# Fitting a minibinder to a YbgC/YbaW family thioesterase

The binder covers a surface formed by the edge of a β-sheet and the helices and loops beside it. This surface belongs to a YbgC/YbaW family acyl-CoA thioesterase from Planctomycetota. All structures and outcomes here are computed, and none is measured by experiment.

Target sequence: MTVAKHETSVRVRYAETDRMGIVYHGNYFQYFEIGRTEAMRSLGATYRALEERGFALAVVECAANFRAAAKYDDELRIVTIPAPAGRVRLRFDYEIWRGEKLLCEGFTVLACLREGKPVELPPEIRAMIGTA

Starting binder, 78 residues: MKKKKKLKIKVEVEVEKDDDGEITINVKAKVPDEDISNLGKSHDLAMIKGLKEIIKNAFRYKDPGVYYYDIYIEVKDS

Computed backbone of the complex, before any changes:
Amino acid sequence: MTVAKHETSVRVRYAETDRMGIVYHGNYFQYFEIGRTEAMRSLGATYRALEERGFALAVVECAANFRAAAKYDDELRIVTIPAPAGRVRLRFDYEIWRGEKLLCEGFTVLACLREGKPVELPPEIRAMIGTA
Amino acid sequence: MKKKKKLKIKVEVEVEKDDDGEITINVKAKVPDEDISNLGKSHDLAMIKGLKEIIKNAFRYKDPGVYYYDIYIEVKDS
Repeated sequence: MTVAKHETSVRVRYAETDRMGIVYHGNYFQYFEIGRTEAMRSLGATYRALEERGFALAVVECAANFRAAAKYDDELRIVTIPAPAGRVRLRFDYEIWRGEKLLCEGFTVLACLREGKPVELPPEIRAMIGTA
Repeated sequence: MKKKKKLKIKVEVEVEKDDDGEITINVKAKVPDEDISNLGKSHDLAMIKGLKEIIKNAFRYKDPGVYYYDIYIEVKDS
């Protein structure tokens, strides 16, 4: 069984770069968020729909390895892989590519919250990460 | 009665330099398990903002090594 691997593309804009056109490394976490959001949308588990039902996903752990810089006007592929991380938590693994060059890799772990308290992942999230 | 709480997110940054002089940065941030129940809606934004500053400074100014930082997030007690 193949774990869902989701791809989306972004074009690097000036606002994401320093004066020399180099992406600020911390902006890679924003690229992670884009990939996570699009992966969730493609699987029917949008943030908006979850929030309308009183749920929130909050990042409780993240990591990144910054290998190479992106530049203004690069086209980046954001690869996002959802994964289980327990009853109340969800993990996403990320890779950010320019062509065949891996620029950054990392992960986020999110806790599912309702009224600020951890709760079990709702069914649409469990379906997204492939737990039966 | 409302109270303001301050949560501390622990950040570890490792700056590595290989024999060819190439630098990599490894960043890890975690909310302590006991503090997860106090998270608010805006904590992701505050965490990302703090991480951006820490990473920018590490790339610009830090020698190879392991560095520890705290990001403080103010949340409301409900």

The binder's second strand pairs with the target strand running from Val60 to Phe66. Its short first helix lies by target Val60 and Arg89, and its second helix stretches from target Ala58 to Phe29 and His25. Each step makes substitutions in the running best, initially the starting binder. Residues belong to the binder unless marked as the target's.

## Step 1

Problem: Is the p.Ala29Leu + p.Phe59Leu variant predicted to bind the target worse?

Solution: No, about equally, so it is not kept. Strand position 29 retains its backbone hydrogen bond to target Cys62, and loop position 59 still rests against target His25. Neither contact appears to need the original side chain.

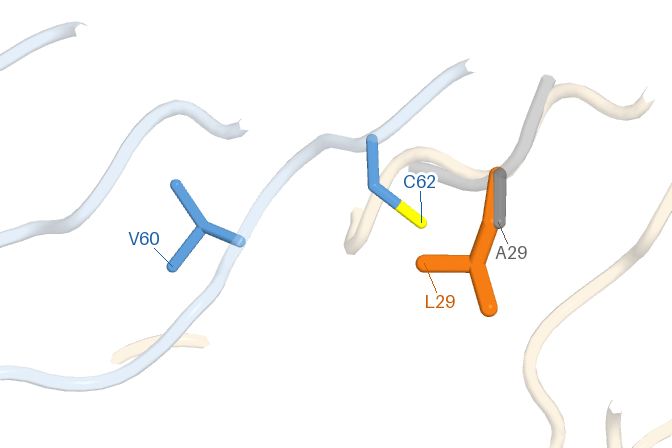
The p.Ala29Leu site beside target Val60 and Cys62, with the old side chain gray, the new one orange and target residues blue. Here and below, any dashes link polar atoms that lie close in one sampled model; a bond that most other predictions lack is treated as absent in the text.

## Step 2

Problem: Does p.Asp33Glu + p.Ile36Lys + p.Lys56Arg bind less well than the running best in the model?

Solution: Yes, far less well, and it is dropped. No reliable complex emerges. In the first helix, Asp33 originally forms a salt bridge with target Arg89 and Ile36 lies against target Val60, while Lys56 meets target Tyr24 from the second helix. Placing charged lysine against valine is a plausible cost, though the substitutions are not separated.

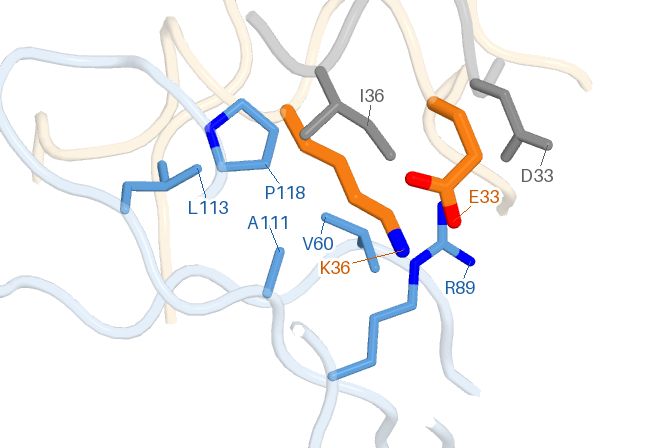
p.Ile36Lys and p.Asp33Glu overlaid on the earlier pose, near target Val60, Arg89 and Leu113.

## Step 3

Problem: Is p.Asn26Ser + p.Val27Ile likely to make the binder stickier toward the target?

Solution: Yes, likely stickier, and this becomes the running best. On the pairing strand, Asn26 only grazes the target, whereas Ser26 hydrogen-bonds to target Asn65. Ile27 keeps valine's backbone bond to target Ala64 and contact with target Phe66, adding contact with target Phe29 and Ala64. Isoleucine suits a strand and offers more hydrophobic surface, but either substitution could supply the gain.

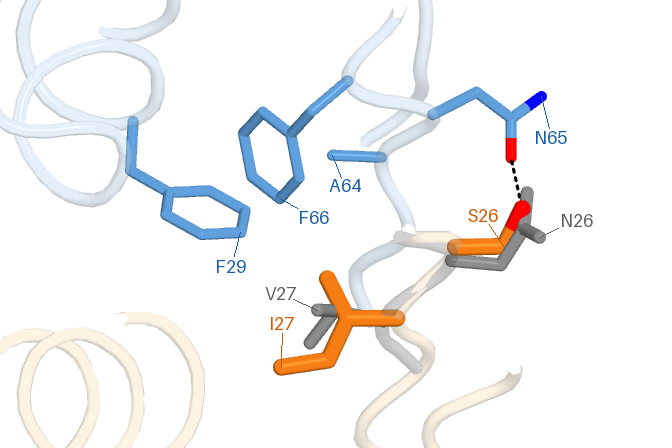
p.Val27Ile and p.Asn26Ser with target Phe29, Ala64, Asn65 and Phe66.

## Step 4

Problem: Would p.Leu51Phe be expected to hurt the binder's grip?

Solution: Yes, predicted binding weakens, so leucine stays. From the second helix, phenylalanine still touches target Phe29 and also reaches target Cys62. However, Ile55 loses target Phe29, Phe59 loses target Phe66, and Lys52 loses its hydrogen bond to target Gln30. The ring may unsettle a helix that fits better with leucine.

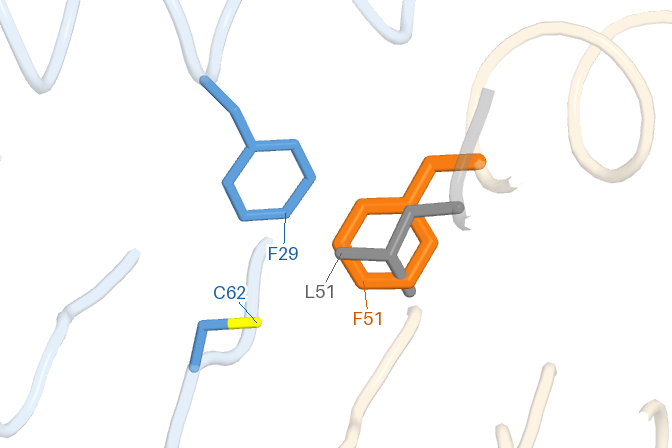
p.Leu51Phe beside target Phe29 and Cys62.

## Step 5

Problem: If p.Ile36Phe + p.Asp44Arg were made, would predicted binding suffer?

Solution: Yes, severely, and the pair is discarded. The model finds no dependable placement. In the running best, Ile36 contacts target Val60, and Asp44 of the second helix sits against target Val59, hydrogen-bonding to its backbone. Both replacements are larger and may crowd the target strand.

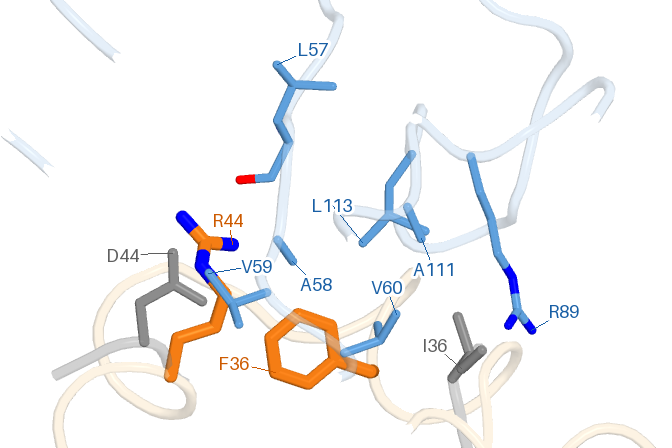
p.Ile36Phe and p.Asp44Arg overlaid on the earlier pose, near target Val59, Val60 and Leu113.

## Step 6

Problem: Is p.Ile27Leu + p.Asp44Leu + p.Lys52Tyr going to bind worse in the prediction?

Solution: Yes, far worse, and nothing carries forward. The binder's position becomes uncertain. The substitutions reshape the side chain facing target Phe29 and Phe66, remove the group that bonds to the target Val59 backbone, and put a ring by target Gly26 and Asn27. Any of these could be responsible.

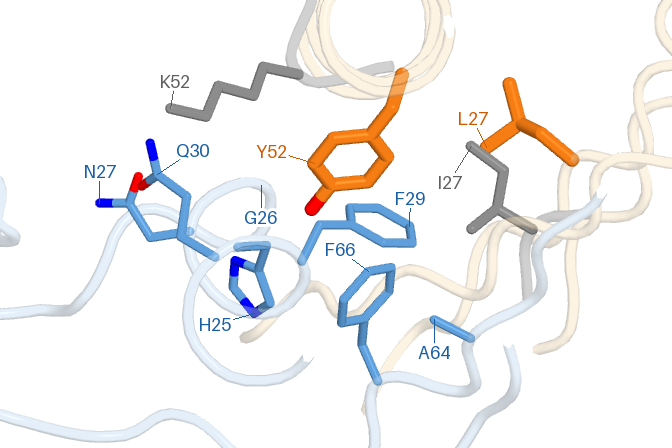
p.Ile27Leu and p.Lys52Tyr overlaid on the earlier pose, near target Gly26, Asn27, Phe29 and Phe66.

## Step 7

Problem: Is p.Ala29Lys + p.Leu51Ile predicted to bind less well than the running best?

Solution: Yes, much less well, with no credible complex, so it is set aside. Ala29 pairs with target Cys62, and Leu51 leans on target Phe29. Since position 29 tolerates leucine in step 1, lysine's charge is a likelier problem than bulk alone. Isoleucine, which branches near the backbone, may also suit the helix poorly.

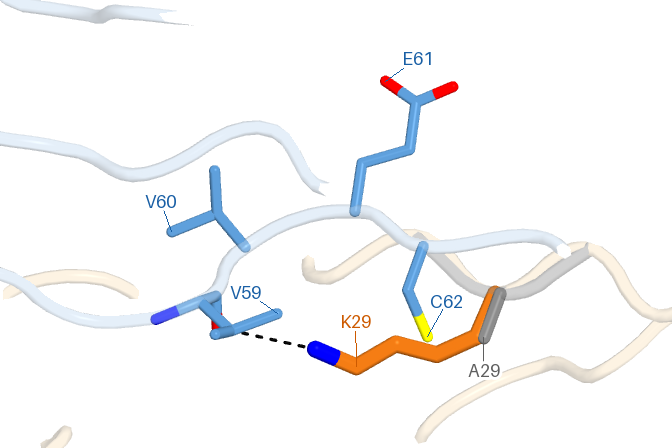
p.Ala29Lys near target Val59, Val60, Glu61 and Cys62.

## Step 8

Problem: Is p.Val31Tyr + p.Leu39Gly likely to make the binder stickier?

Solution: No, likely far less sticky, and it is dropped. No trustworthy arrangement is found. Val31, just past the strand, meets target Val60 through both a backbone bond and its side chain, while loop residue Leu39 brushes target Ala58 and Val60. Tyrosine may be too large here, or glycine may loosen the loop.

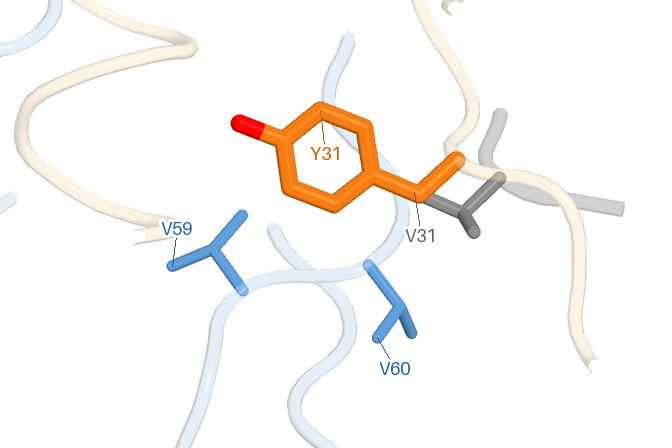
p.Val31Tyr beside target Val59 and Val60.

## Step 9

Problem: Would p.Asp33Leu + p.Leu39Ile hurt the binder's modelled grip?

Solution: Yes, it weakens in the model, so neither is kept. Ile39 makes firmer contact with target Ala58, and Ile36 reaches target Pro118, but uncharged Leu33 cannot form the salt bridge with target Arg89. That loss may outweigh the added packing, though the pair leaves the cause open.

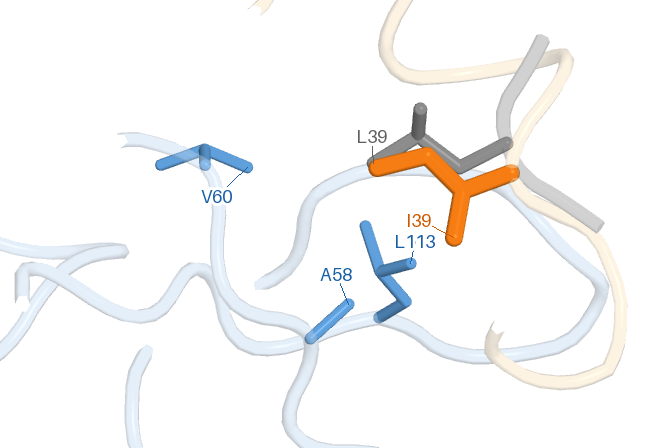
p.Leu39Ile with target Ala58, Val60 and Leu113.

## Step 10

Problem: If p.Ser37Ala were made, would computed binding suffer?

Solution: No, it holds steady, and the running best is unchanged. Ser37 in the first helix only skims the target loop from Gly116 to Pro118, and alanine skims just target Gly116. The hydroxyl seems to contribute little.

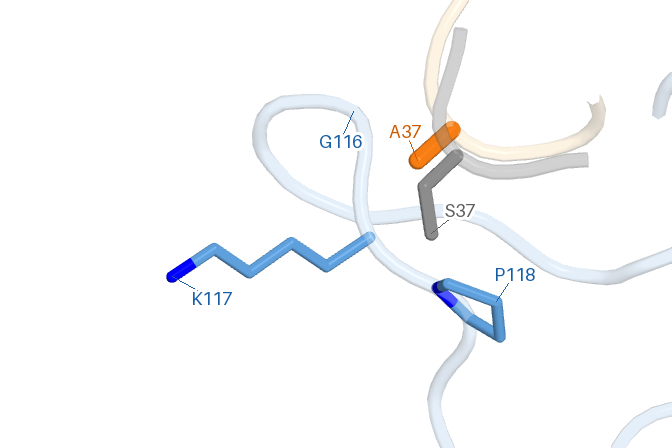
p.Ser37Ala near target Gly116, Lys117 and Pro118.

## Step 11

Problem: Is the p.Ile55Leu variant expected to bind the target worse?

Solution: No, better, and it becomes the running best. This second-helix position keeps target His25 and Phe66 while trading target Phe29 for target Gly26. Elsewhere, Ser26 still touches target Asn65 but loses its hydrogen bond, and Phe59 leaves target Phe66. These contacts do not explain the gain, which may reflect leucine's shape or its greater preference for helices.

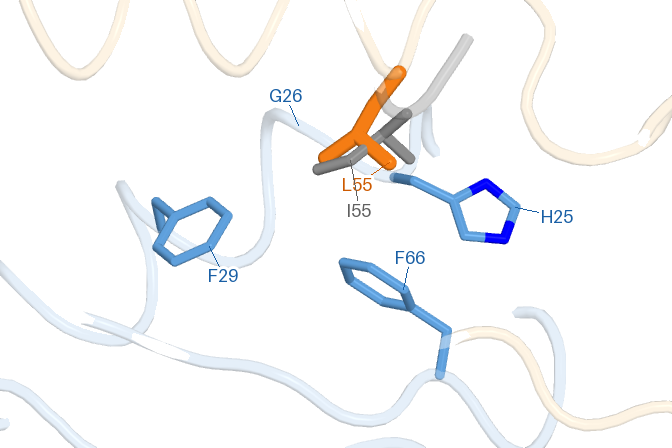
p.Ile55Leu among target His25, Gly26, Phe29 and Phe66.

## Step 12

Problem: Does p.Ile36Tyr + p.Asp44Val bind less well than the running best in the model?

Solution: Yes, far less well, and it is discarded. The complex cannot be placed reliably. A ring again replaces isoleucine against target Val60, and valine has no side-chain group to bond with the target Val59 backbone. Crowding and a lost hydrogen bond are both plausible causes.

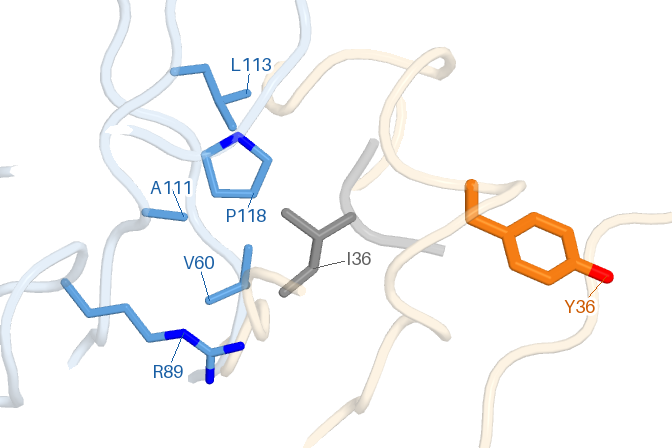
p.Ile36Tyr overlaid on the earlier pose, near target Val60, Arg89 and Leu113.

## Step 13

Problem: Is p.Leu39Ala likely to make the binder stickier?

Solution: No, likely less sticky, so leucine remains. Both side chains touch target Ala58 and Val60 only lightly, and farther away Lys52 loses contact with target Gln30. The contacts explain little, but a longer side chain may support this loop or shield the hydrophobic patch.

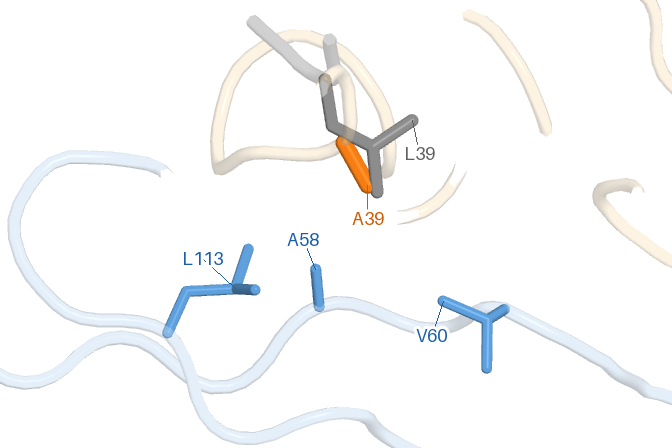
p.Leu39Ala near target Ala58, Val60 and Leu113.

## Step 14

Problem: Would p.Met47Trp be expected to hurt the binder's grip?

Solution: Yes, predicted binding weakens, and methionine stays. Met47 in the second helix grazes target Val59 and Cys62. Tryptophan presses against both and target Val60, and hydrogen-bonds to the target Val59 backbone, but neighbouring Ile48 loses target Phe29. The rigid ring may gain its contacts at the expense of the helix's overall fit.

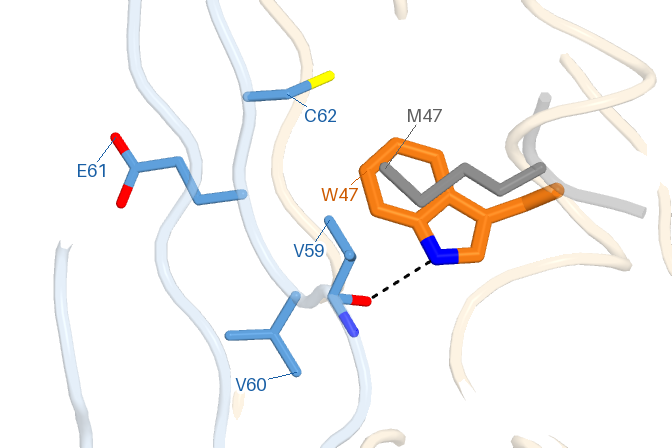
p.Met47Trp against target Val59, Val60, Glu61 and Cys62.

## Step 15

Problem: If p.Thr24Val + p.Leu39Met + p.Asp44Ser were made, would predicted binding suffer?

Solution: No, it improves, and all three enter the running best. Strand residue Val24 meets target Arg67, where threonine only brushes target Phe66, and flexible Met39 settles against target Val60. Ser44 preserves aspartate's bond to the target Val59 backbone and adds contact with target Ala58, suggesting that a compact polar group suffices. Lys41 gains a salt bridge with target Glu51 and Ser26 regains its bond to target Asn65, although His43 loses its bond to target Val59. No single substitution can be credited.

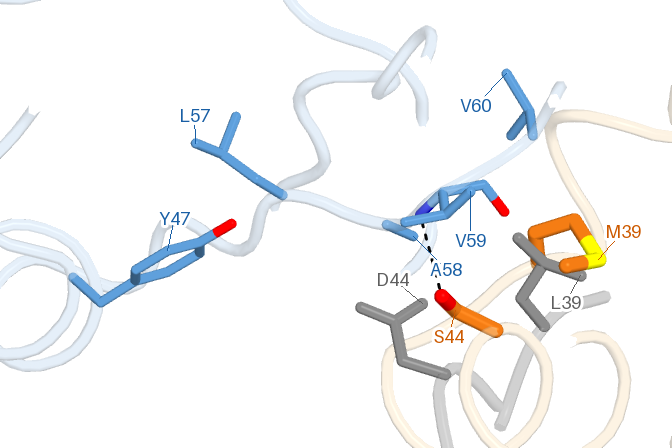
p.Asp44Ser and p.Leu39Met with target Ala58, Val59 and Val60.

## Step 16

Problem: Is the p.Ile25Met variant predicted to bind the target worse?

Solution: Yes, far worse, so isoleucine is retained. Methionine keeps the backbone bond and side-chain contact with target Phe66 and adds target His25. Yet Val24 leaves target Arg67, Ser26 loses its hydrogen bond, and Lys41 loses its salt bridge. Branched isoleucine may hold this end of the strand in shape better.

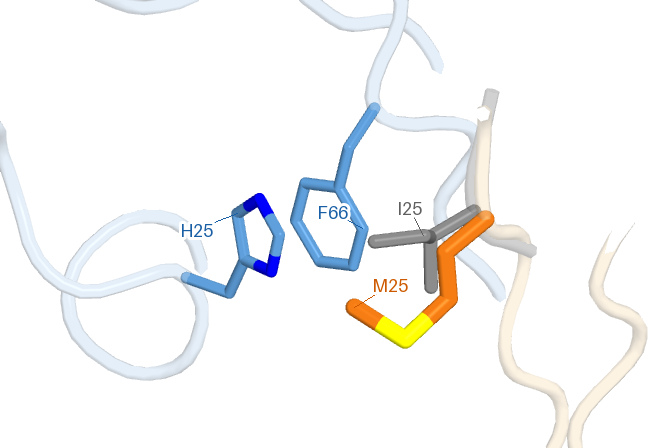
p.Ile25Met beside target His25 and Phe66.

## Step 17

Problem: Is p.Lys30His + p.Lys52His computed to bind less well than the running best?

Solution: Yes, less well, and both lysines stay. Strand residue His30 keeps contact with target Glu61 and avoids placing a positive charge near target Arg89. His52 keeps target Gly26 and adds target Tyr24. However, Val24, Met47 and Leu51 lose target Arg67, Val60 and Cys62, respectively, which may outweigh the gains.

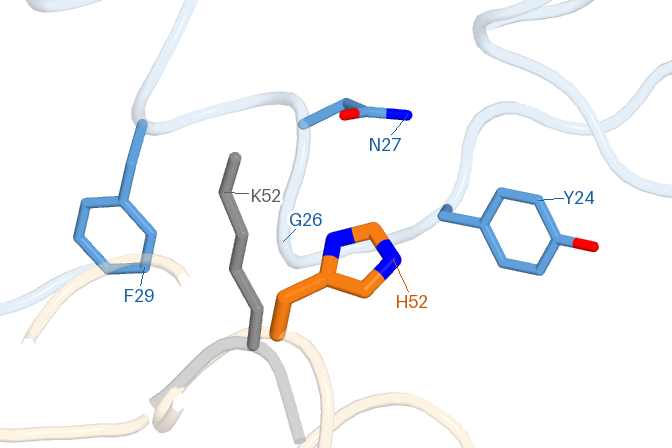
p.Lys52His near target Tyr24, Gly26, Asn27 and Phe29.

## Step 18

Problem: Is p.Ser42Val likely to make the binder stickier?

Solution: No, predicted binding is about unchanged, and serine stays. Neither residue makes a consistent target contact from this second-helix position, so the added hydrophobic surface presumably has no partner.

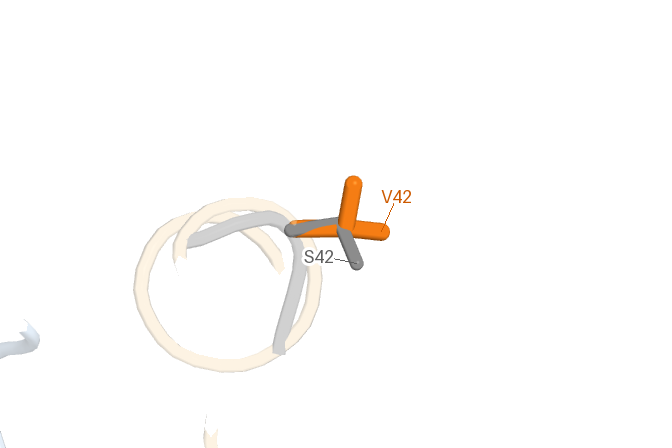
p.Ser42Val, with no target residue near enough to draw.

## Step 19

Problem: Would p.Lys28Leu + p.Asp33Glu hurt the binder's modelled grip?

Solution: No, it should hold steady, and the pair is not adopted. On the strand, Lys28's contact with target Ala63 gives way to light touches along target Glu61 to Ala63 and at target Phe107. Glu33 preserves the salt bridge with target Arg89, suggesting that either acid serves and that the loss in step 2 involves the other substitutions.

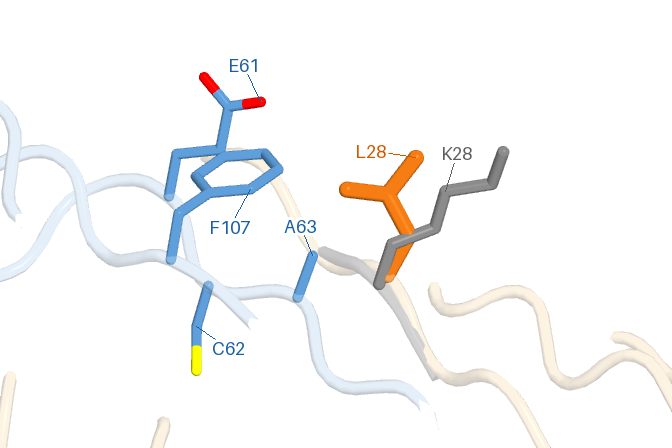
p.Lys28Leu near target Glu61, Cys62, Ala63 and Phe107.

## What this target wants from a binder

The overall best is the design from step 15, carrying p.Thr24Val + p.Asn26Ser + p.Val27Ile + p.Leu39Met + p.Asp44Ser + p.Ile55Leu. It is predicted to bind far better than the starting design, with a confidently modelled interface.

Final binder: MKKKKKLKIKVEVEVEKDDDGEIVISIKAKVPDEDISNMGKSHSLAMIKGLKEILKNAFRYKDPGVYYYDIYIEVKDS

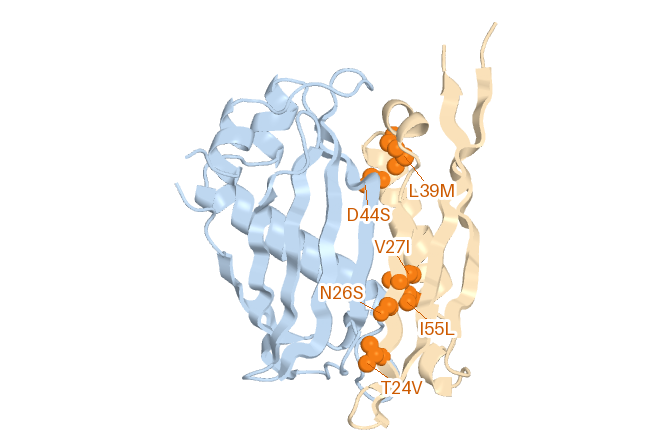
The whole final complex, with the target pale blue, the binder pale orange and side chains that differ from the start as orange spheres.

The predictions favor a strand whose backbone at positions 25, 27, 29 and 31 pairs with target Phe66, Ala64, Cys62 and Val60. Branched hydrophobic side chains suit 25, 27 and 31, with Ile25 the best supported. Ala29 tolerates leucine, and Ser26 can bond to target Asn65.

Around target Val59 and Val60, they favor Ile36, leucine or methionine at 39, Met47, and a small polar residue at 44 that bonds to the target backbone. An acid at 33 complements target Arg89. Along the second helix, Ile48, Leu51 and Leu55 cover the patch around target Phe29 and His25, while Lys52 meets target Gly26. Positions 37 and 42 appear to matter little.

The predictions argue against methionine at 25, alanine at 39, tryptophan at 47 and phenylalanine at 51, even where these add contacts. Lysine at 29, tyrosine at 31, lysine or aromatic rings at 36, and arginine or hydrophobic residues at 44 are also suspect, though they are tested only in combinations.